# Substitutions in a nanobody designed against ribosome hibernation promoting factor

The target was bacterial ribosome hibernation promoting factor.

Target sequence: MDIRIQAIHFDATEQLKAFIQKKLEKLTRFADDIQAAEVVLKVVKPEVSNNKEASIKLKVNGADFFVDKTGNSFEESVDLCIDVLKRKLEKHKEA

Starting nanobody, numbered sequentially along the chain: QVQLQESGGGLVQPGGSLRLSCAASGFTFEKSEMYWVRQAPEKGLEWVSTISWDEGETYYKDSVKGRFTVSRDNAKNTLYLQMNSLKPEDAAQYYCAKNIGPFKDGEPYFDSRGQGTQVTVSS

No binding measurements entered this work, and every structure and outcome was a computed prediction.

## 1. Candidate I100E

Following I100E in CDR3, the nanobody was predicted to bind less tightly than the starting design, which remained the parent sequence. A hydrophobic side chain became an acidic one, but neither sequence could be placed reliably on the target, so no contact explained the loss.

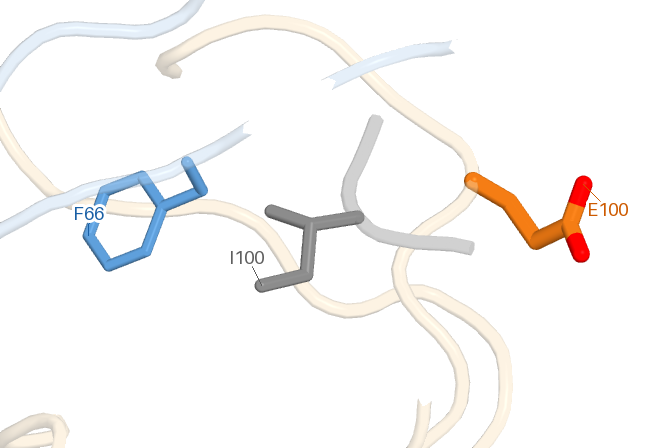
I100E near target F66, with the old side chain in gray, the new one in orange and the target in blue. These views use one predicted model apiece and draw its polar contacts as dashes; the text counts only contacts that most of the models share.

## 2. Candidate G101F

What G101F produced was weaker predicted binding, and it was dropped. Replacing this CDR3 glycine with phenylalanine added bulk and reduced backbone freedom. With the binding mode uncertain before and after, neither effect could be tied to the result.

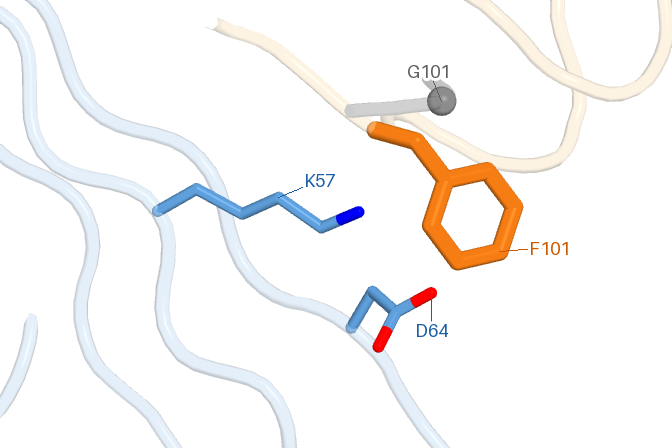
G101F with target K57 and D64.

## 3. Candidate Y35L

Y35L in CDR1 was computed to be a probable impairment and was not retained. Leucine lacks the aromatic ring and hydrogen-bonding hydroxyl of tyrosine, although neither model was definite enough to show whether these mattered.

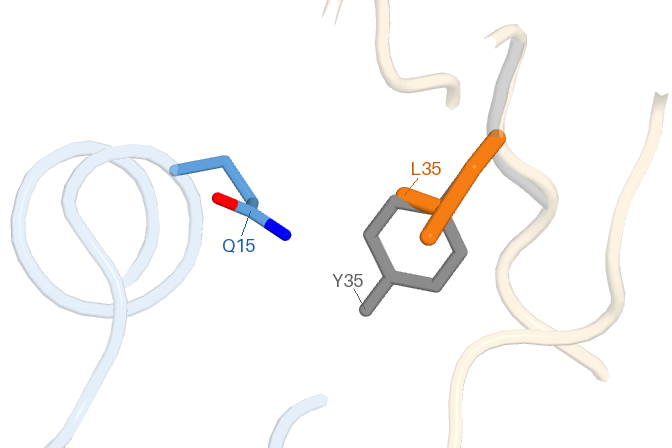
Y35L with target Q15, the old binder superimposed on the new pose.

## 4. Candidate S52E, W53D, D54W

Following S52E, W53D and D54W, binding was expected to weaken, and the parent sequence stood. The substitutions shifted the CDR2 tryptophan by one position and added net negative charge. Their effects could not be separated, and no dependable contacts were available.

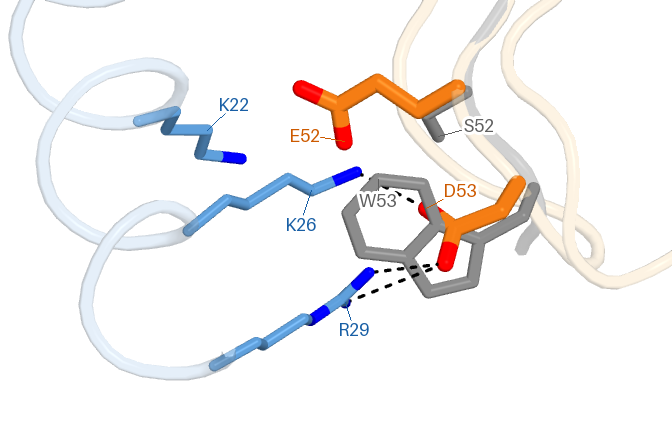
S52E and W53D with target K22, K26 and R29, the old binder superimposed on the new pose.

## 5. Candidate Y35L, Y59K, F103Y

Together, Y35L, Y59K and F103Y, one in each CDR, produced weaker modelled binding and were discarded. Y35L had already been unfavorable alone, and the added lysine and tyrosine did not make up for it. The complex remained poorly defined.

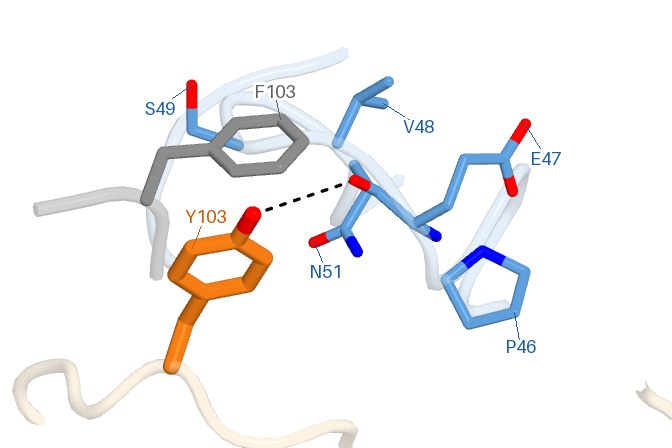
F103Y with target P46, E47, V48, S49 and N51, the old binder superimposed on the new pose.

## 6. Candidate W53E, G106D, E107Q

The combination of W53E, G106D and E107Q was a predicted impairment and was not kept. CDR2 lost a large aromatic side chain to an acid, while a negative charge in CDR3 moved by one position. Again, no reliable interface emerged to explain the result.

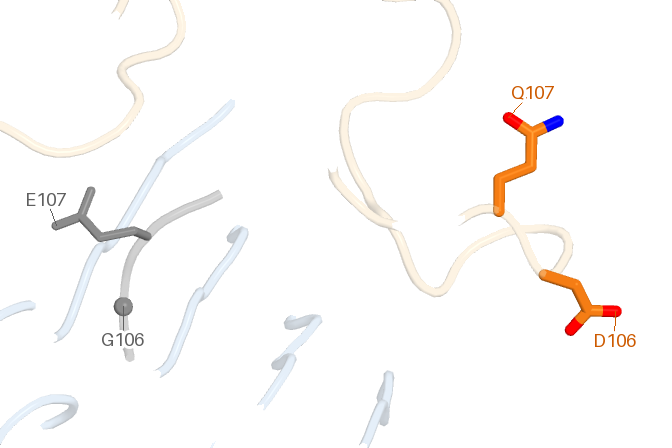
G106D and E107Q, the old binder superimposed on the new pose, with no target residue close enough to draw.

## 7. Candidate E57L

Following E57L in CDR2, the nanobody was predicted to bind far more tightly, and this candidate became the parent sequence. For the first time the complex was well defined, with binder L57 resting against the helical target residues R87 and K91.

Glutamate might have seemed the natural partner for two basic residues. However, arginine and lysine carry their charges at the ends of long aliphatic stems, and leucine probably suited this site because it could cover those stems without the cost of burying a carboxylate.

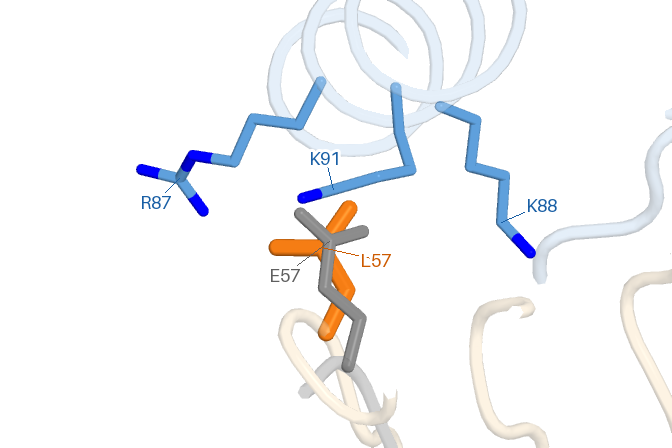
E57L with target R87, K88 and K91.

## 8. Candidate E55G

What E55G produced was much weaker predicted binding, so E55 stayed. This CDR2 glutamate had made no persistent contact with the target, yet the candidate lost its defined binding mode. The contacts did not explain this; glycine may have made the loop too flexible.

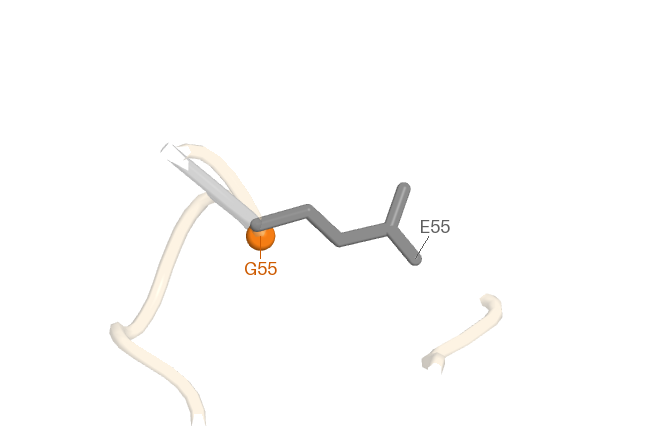
E55G, the candidate superimposed on the parent pose, with no target residue close enough to draw.

## 9. Candidate F110I

F110I in CDR3 was modelled as a large impairment and was rejected. Binder F110 had lain against F66 on a target strand, whereas the isoleucine candidate had no reliable placement. A smaller, branched side chain presumably could not replace the ring, either against F66 or in supporting the loop.

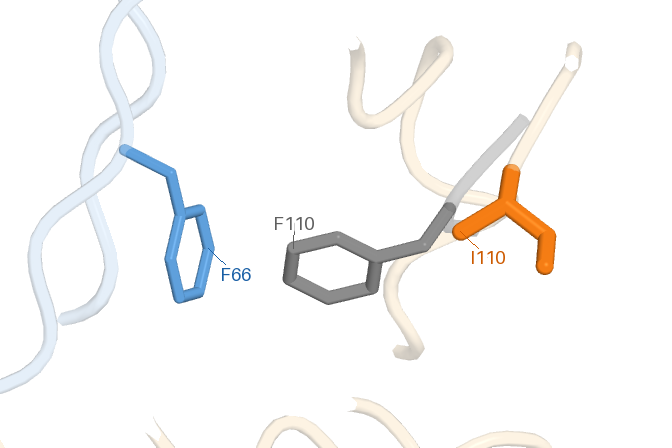
F110I with target F66.

## 10. Candidate D105G

Following D105G in CDR3, the nanobody was expected to bind about as tightly as the parent sequence, which was kept. D105 had no lasting target contact, and G105 only grazed target Q6. Elsewhere, a like-charge approach between binder K65 and target K69 disappeared, with no evident net benefit. The aspartate thus appeared dispensable.

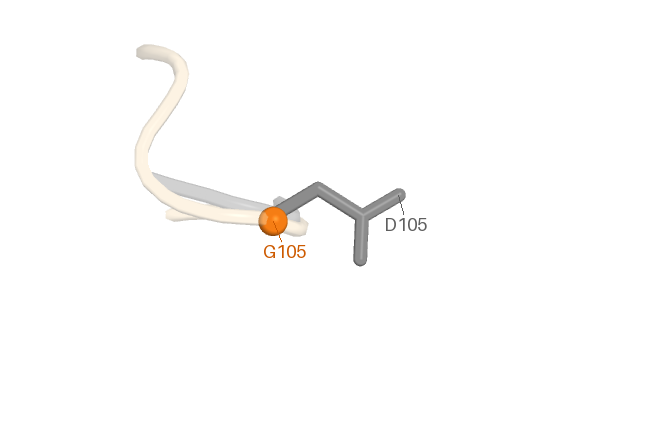
D105G, with no target residue close enough to draw.

## 11. Candidate Y59W

Y59W in CDR2 produced weaker computed binding and was not carried forward. Tryptophan sat against the same helical target residues as tyrosine, V84 and K88, but the backbone hydrogen bond from binder G106 to target K42 was lost. The larger ring may have shifted the nanobody enough to disturb CDR3.

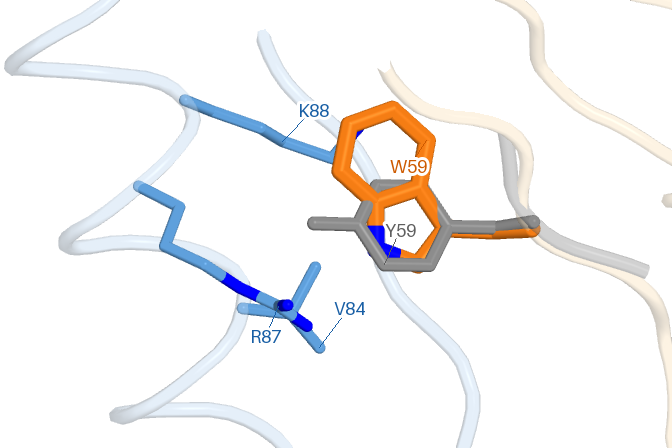
Y59W with target V84, R87 and K88.

## 12. Candidate F103K

F103K in CDR3 was predicted to be a severe impairment and was discarded. Binder F103 had formed a backbone hydrogen bond with target E38 and nestled among E38, V40, S55, K57 and F66 on the target strands. With lysine, the complex was no longer well defined. Despite the nearby acid, this patch probably needed a broad nonpolar ring more than a complementary charge.

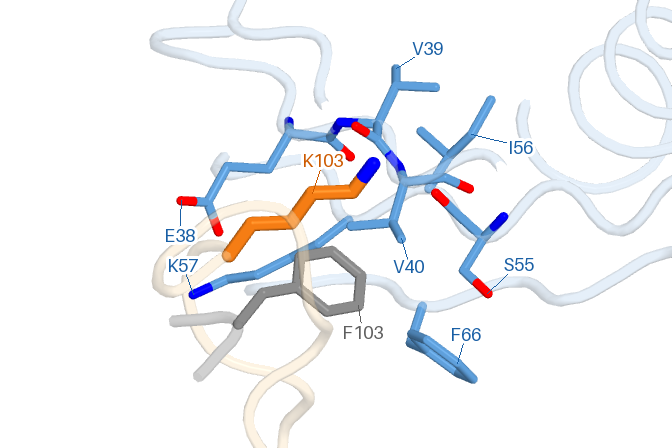
F103K with target residues including E38, V40, S55, K57 and F66, the candidate superimposed on the parent pose.

## 13. Candidate G56H

Following G56H in CDR2, predicted binding became far weaker, and glycine was retained. G56 had only brushed target K91, and the histidine candidate could not be positioned with confidence. So slight a contact hardly explained the loss; the loop may have needed the small size or backbone angles of glycine beside L57.

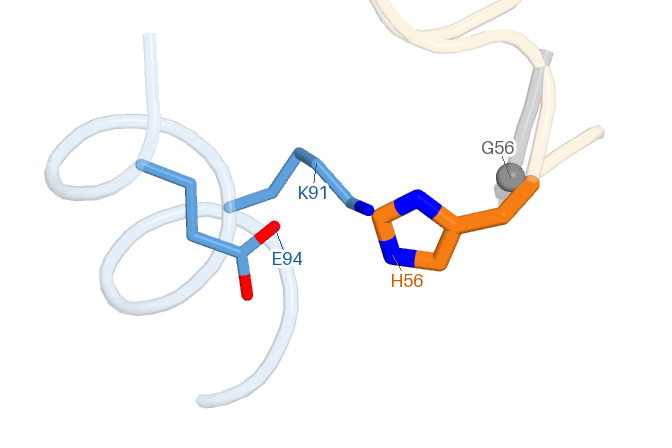
G56H with target K91 and E94, the candidate superimposed on the parent pose.

## 14. Candidate W53R, L57D, F103L

What W53R, L57D and F103L produced was much weaker modelled binding, and none was kept. In the parent sequence, W53 had hydrogen-bonded to the backbone of target K91 and lain against K91, E94 and A95. L57 had covered target R87 and K91, while F103 had occupied the strand patch around target V40.

The candidate had no settled binding mode. An acid at position 57 recalled the unfavorable starting glutamate, but two aromatic rings were removed as well, so no single substitution could be blamed.

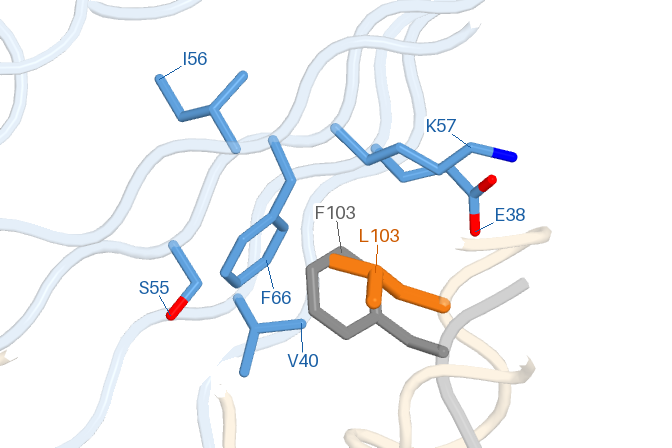
F103L with target E38, V40, S55, I56, K57 and F66.

## 15. Candidate G56Y, F103R, G106F

G56Y, F103R and G106F amounted to a large predicted impairment, leaving the parent sequence in place. Previously, G56 had skimmed target K91, F103 had covered the strand patch, and the G106 backbone had hydrogen-bonded to target K42. No trustworthy complex remained. The result was consistent with G56H and F103K, which had also introduced bulk and positive charge at those respective positions, but the contribution of G106F was unknown.

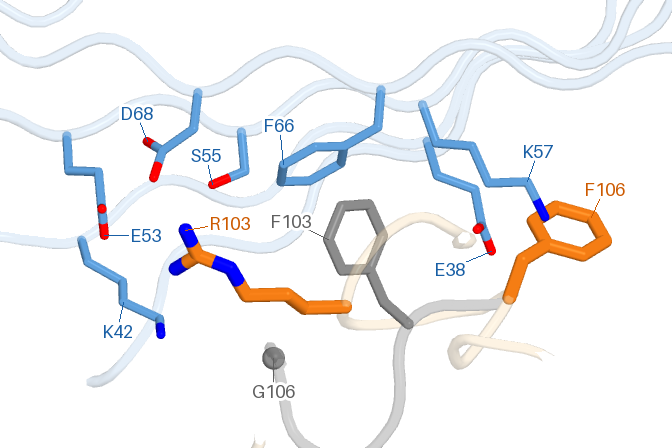
F103R and G106F with target residues including E38, K42, S55, K57 and F66, the candidate superimposed on the parent pose.

## 16. Candidate I100F, D105G, P108L

Following I100F, D105G and P108L in CDR3, the nanobody was predicted to bind far more tightly, and all three entered the parent sequence. Like isoleucine before it, F100 contacted target F66 and formed a backbone hydrogen bond with target K57. L108 took over the contact of proline with F66, and G105 lightly touched target Q6 and I8, where aspartate had lacked a steady partner.

Because D105G alone had been neutral, fuller hydrophobic packing around F66 was a plausible explanation. The contact partners changed little, however, and neither I100F nor P108L was tested alone, so a joint effect on loop shape was also possible.

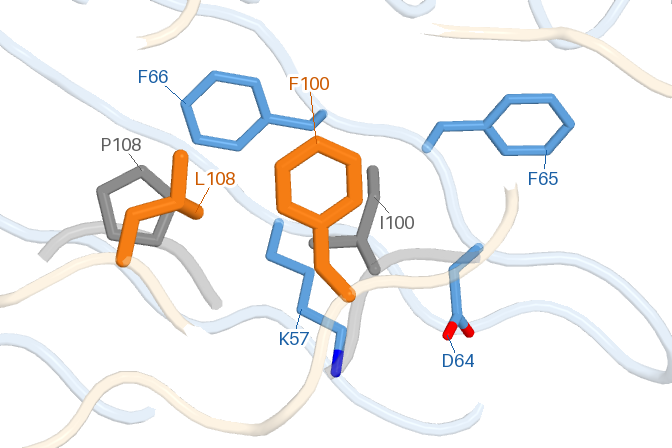
I100F and P108L with target K57, D64, F65 and F66.

## 17. Candidate E30S

What E30S in CDR1 produced was tighter predicted binding, and it was adopted. Neither glutamate nor serine contacted the target consistently, so direct contacts did not account for the gain. An indirect effect on charge balance or loop conformation was possible.

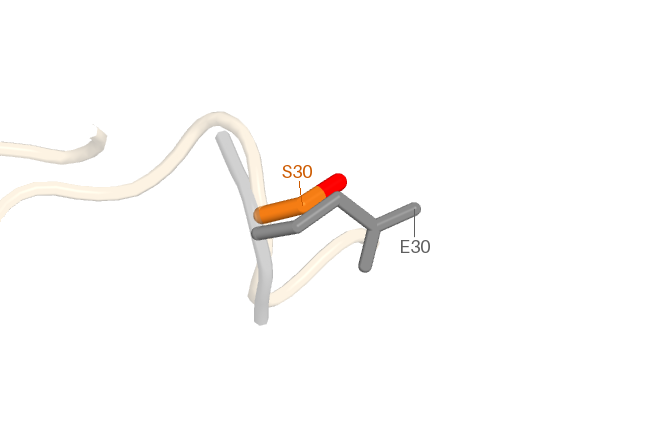
E30S, with no target residue close enough to draw.

## Final design and predicted preferences

The best design carried E30S, E57L, I100F, D105G and P108L, and was predicted to bind far more tightly than the starting nanobody, through a well-defined interface.

Final sequence: QVQLQESGGGLVQPGGSLRLSCAASGFTFSKSEMYWVRQAPEKGLEWVSTISWDEGLTYYKDSVKGRFTVSRDNAKNTLYLQMNSLKPEDAAQYYCAKNFGPFKGGELYFDSRGQGTQVTVSS

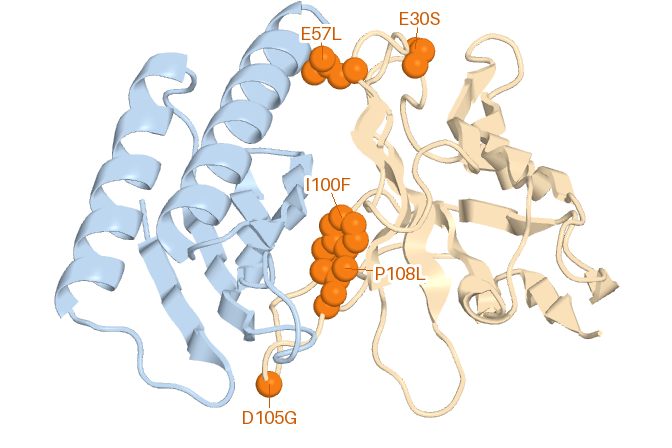
The final complex, with the target in pale blue, the binder in pale orange and side chains that differ from the start as orange spheres.

On the target strands, the predictions favored aromatic and other hydrophobic side chains gathered around F66. Binder Y35, W47, F100, F103 and L108 all met this residue, with F103 also spanning target E38, V40, S55 and K57. Phenylalanine was preferred over isoleucine at binder position 110, although its earlier F66 contact was not seen in the final model. Polar contacts surrounded this cluster: binder Y35 hydrogen-bonded to the backbone of target D64 and F66, the backbones of binder F100 and G101 bonded to target K57, and binder E107 formed a salt bridge with target K42.

On the target helix, the predictions favored nonpolar surface against long charged side chains: leucine at binder position 57 against R87 and K91, and tyrosine rather than tryptophan at 59 against V84 and K88. Binder W53, replaced only in combinations, covered target K91, E94 and A95. Acids also had a place here, as binder E33 and D54 formed salt bridges with target K88 and K91, respectively.

The predictions disfavored acids at binder positions 57 and 100, a basic residue at 103, leucine at 35, bulky replacements for G56 or G101, and glycine in place of E55. Overall, they favored a nanobody that kept these possible loop-shaping residues and offered hydrophobic side chains at its main packing sites, even where a nearby target charge seemed to invite an opposite one.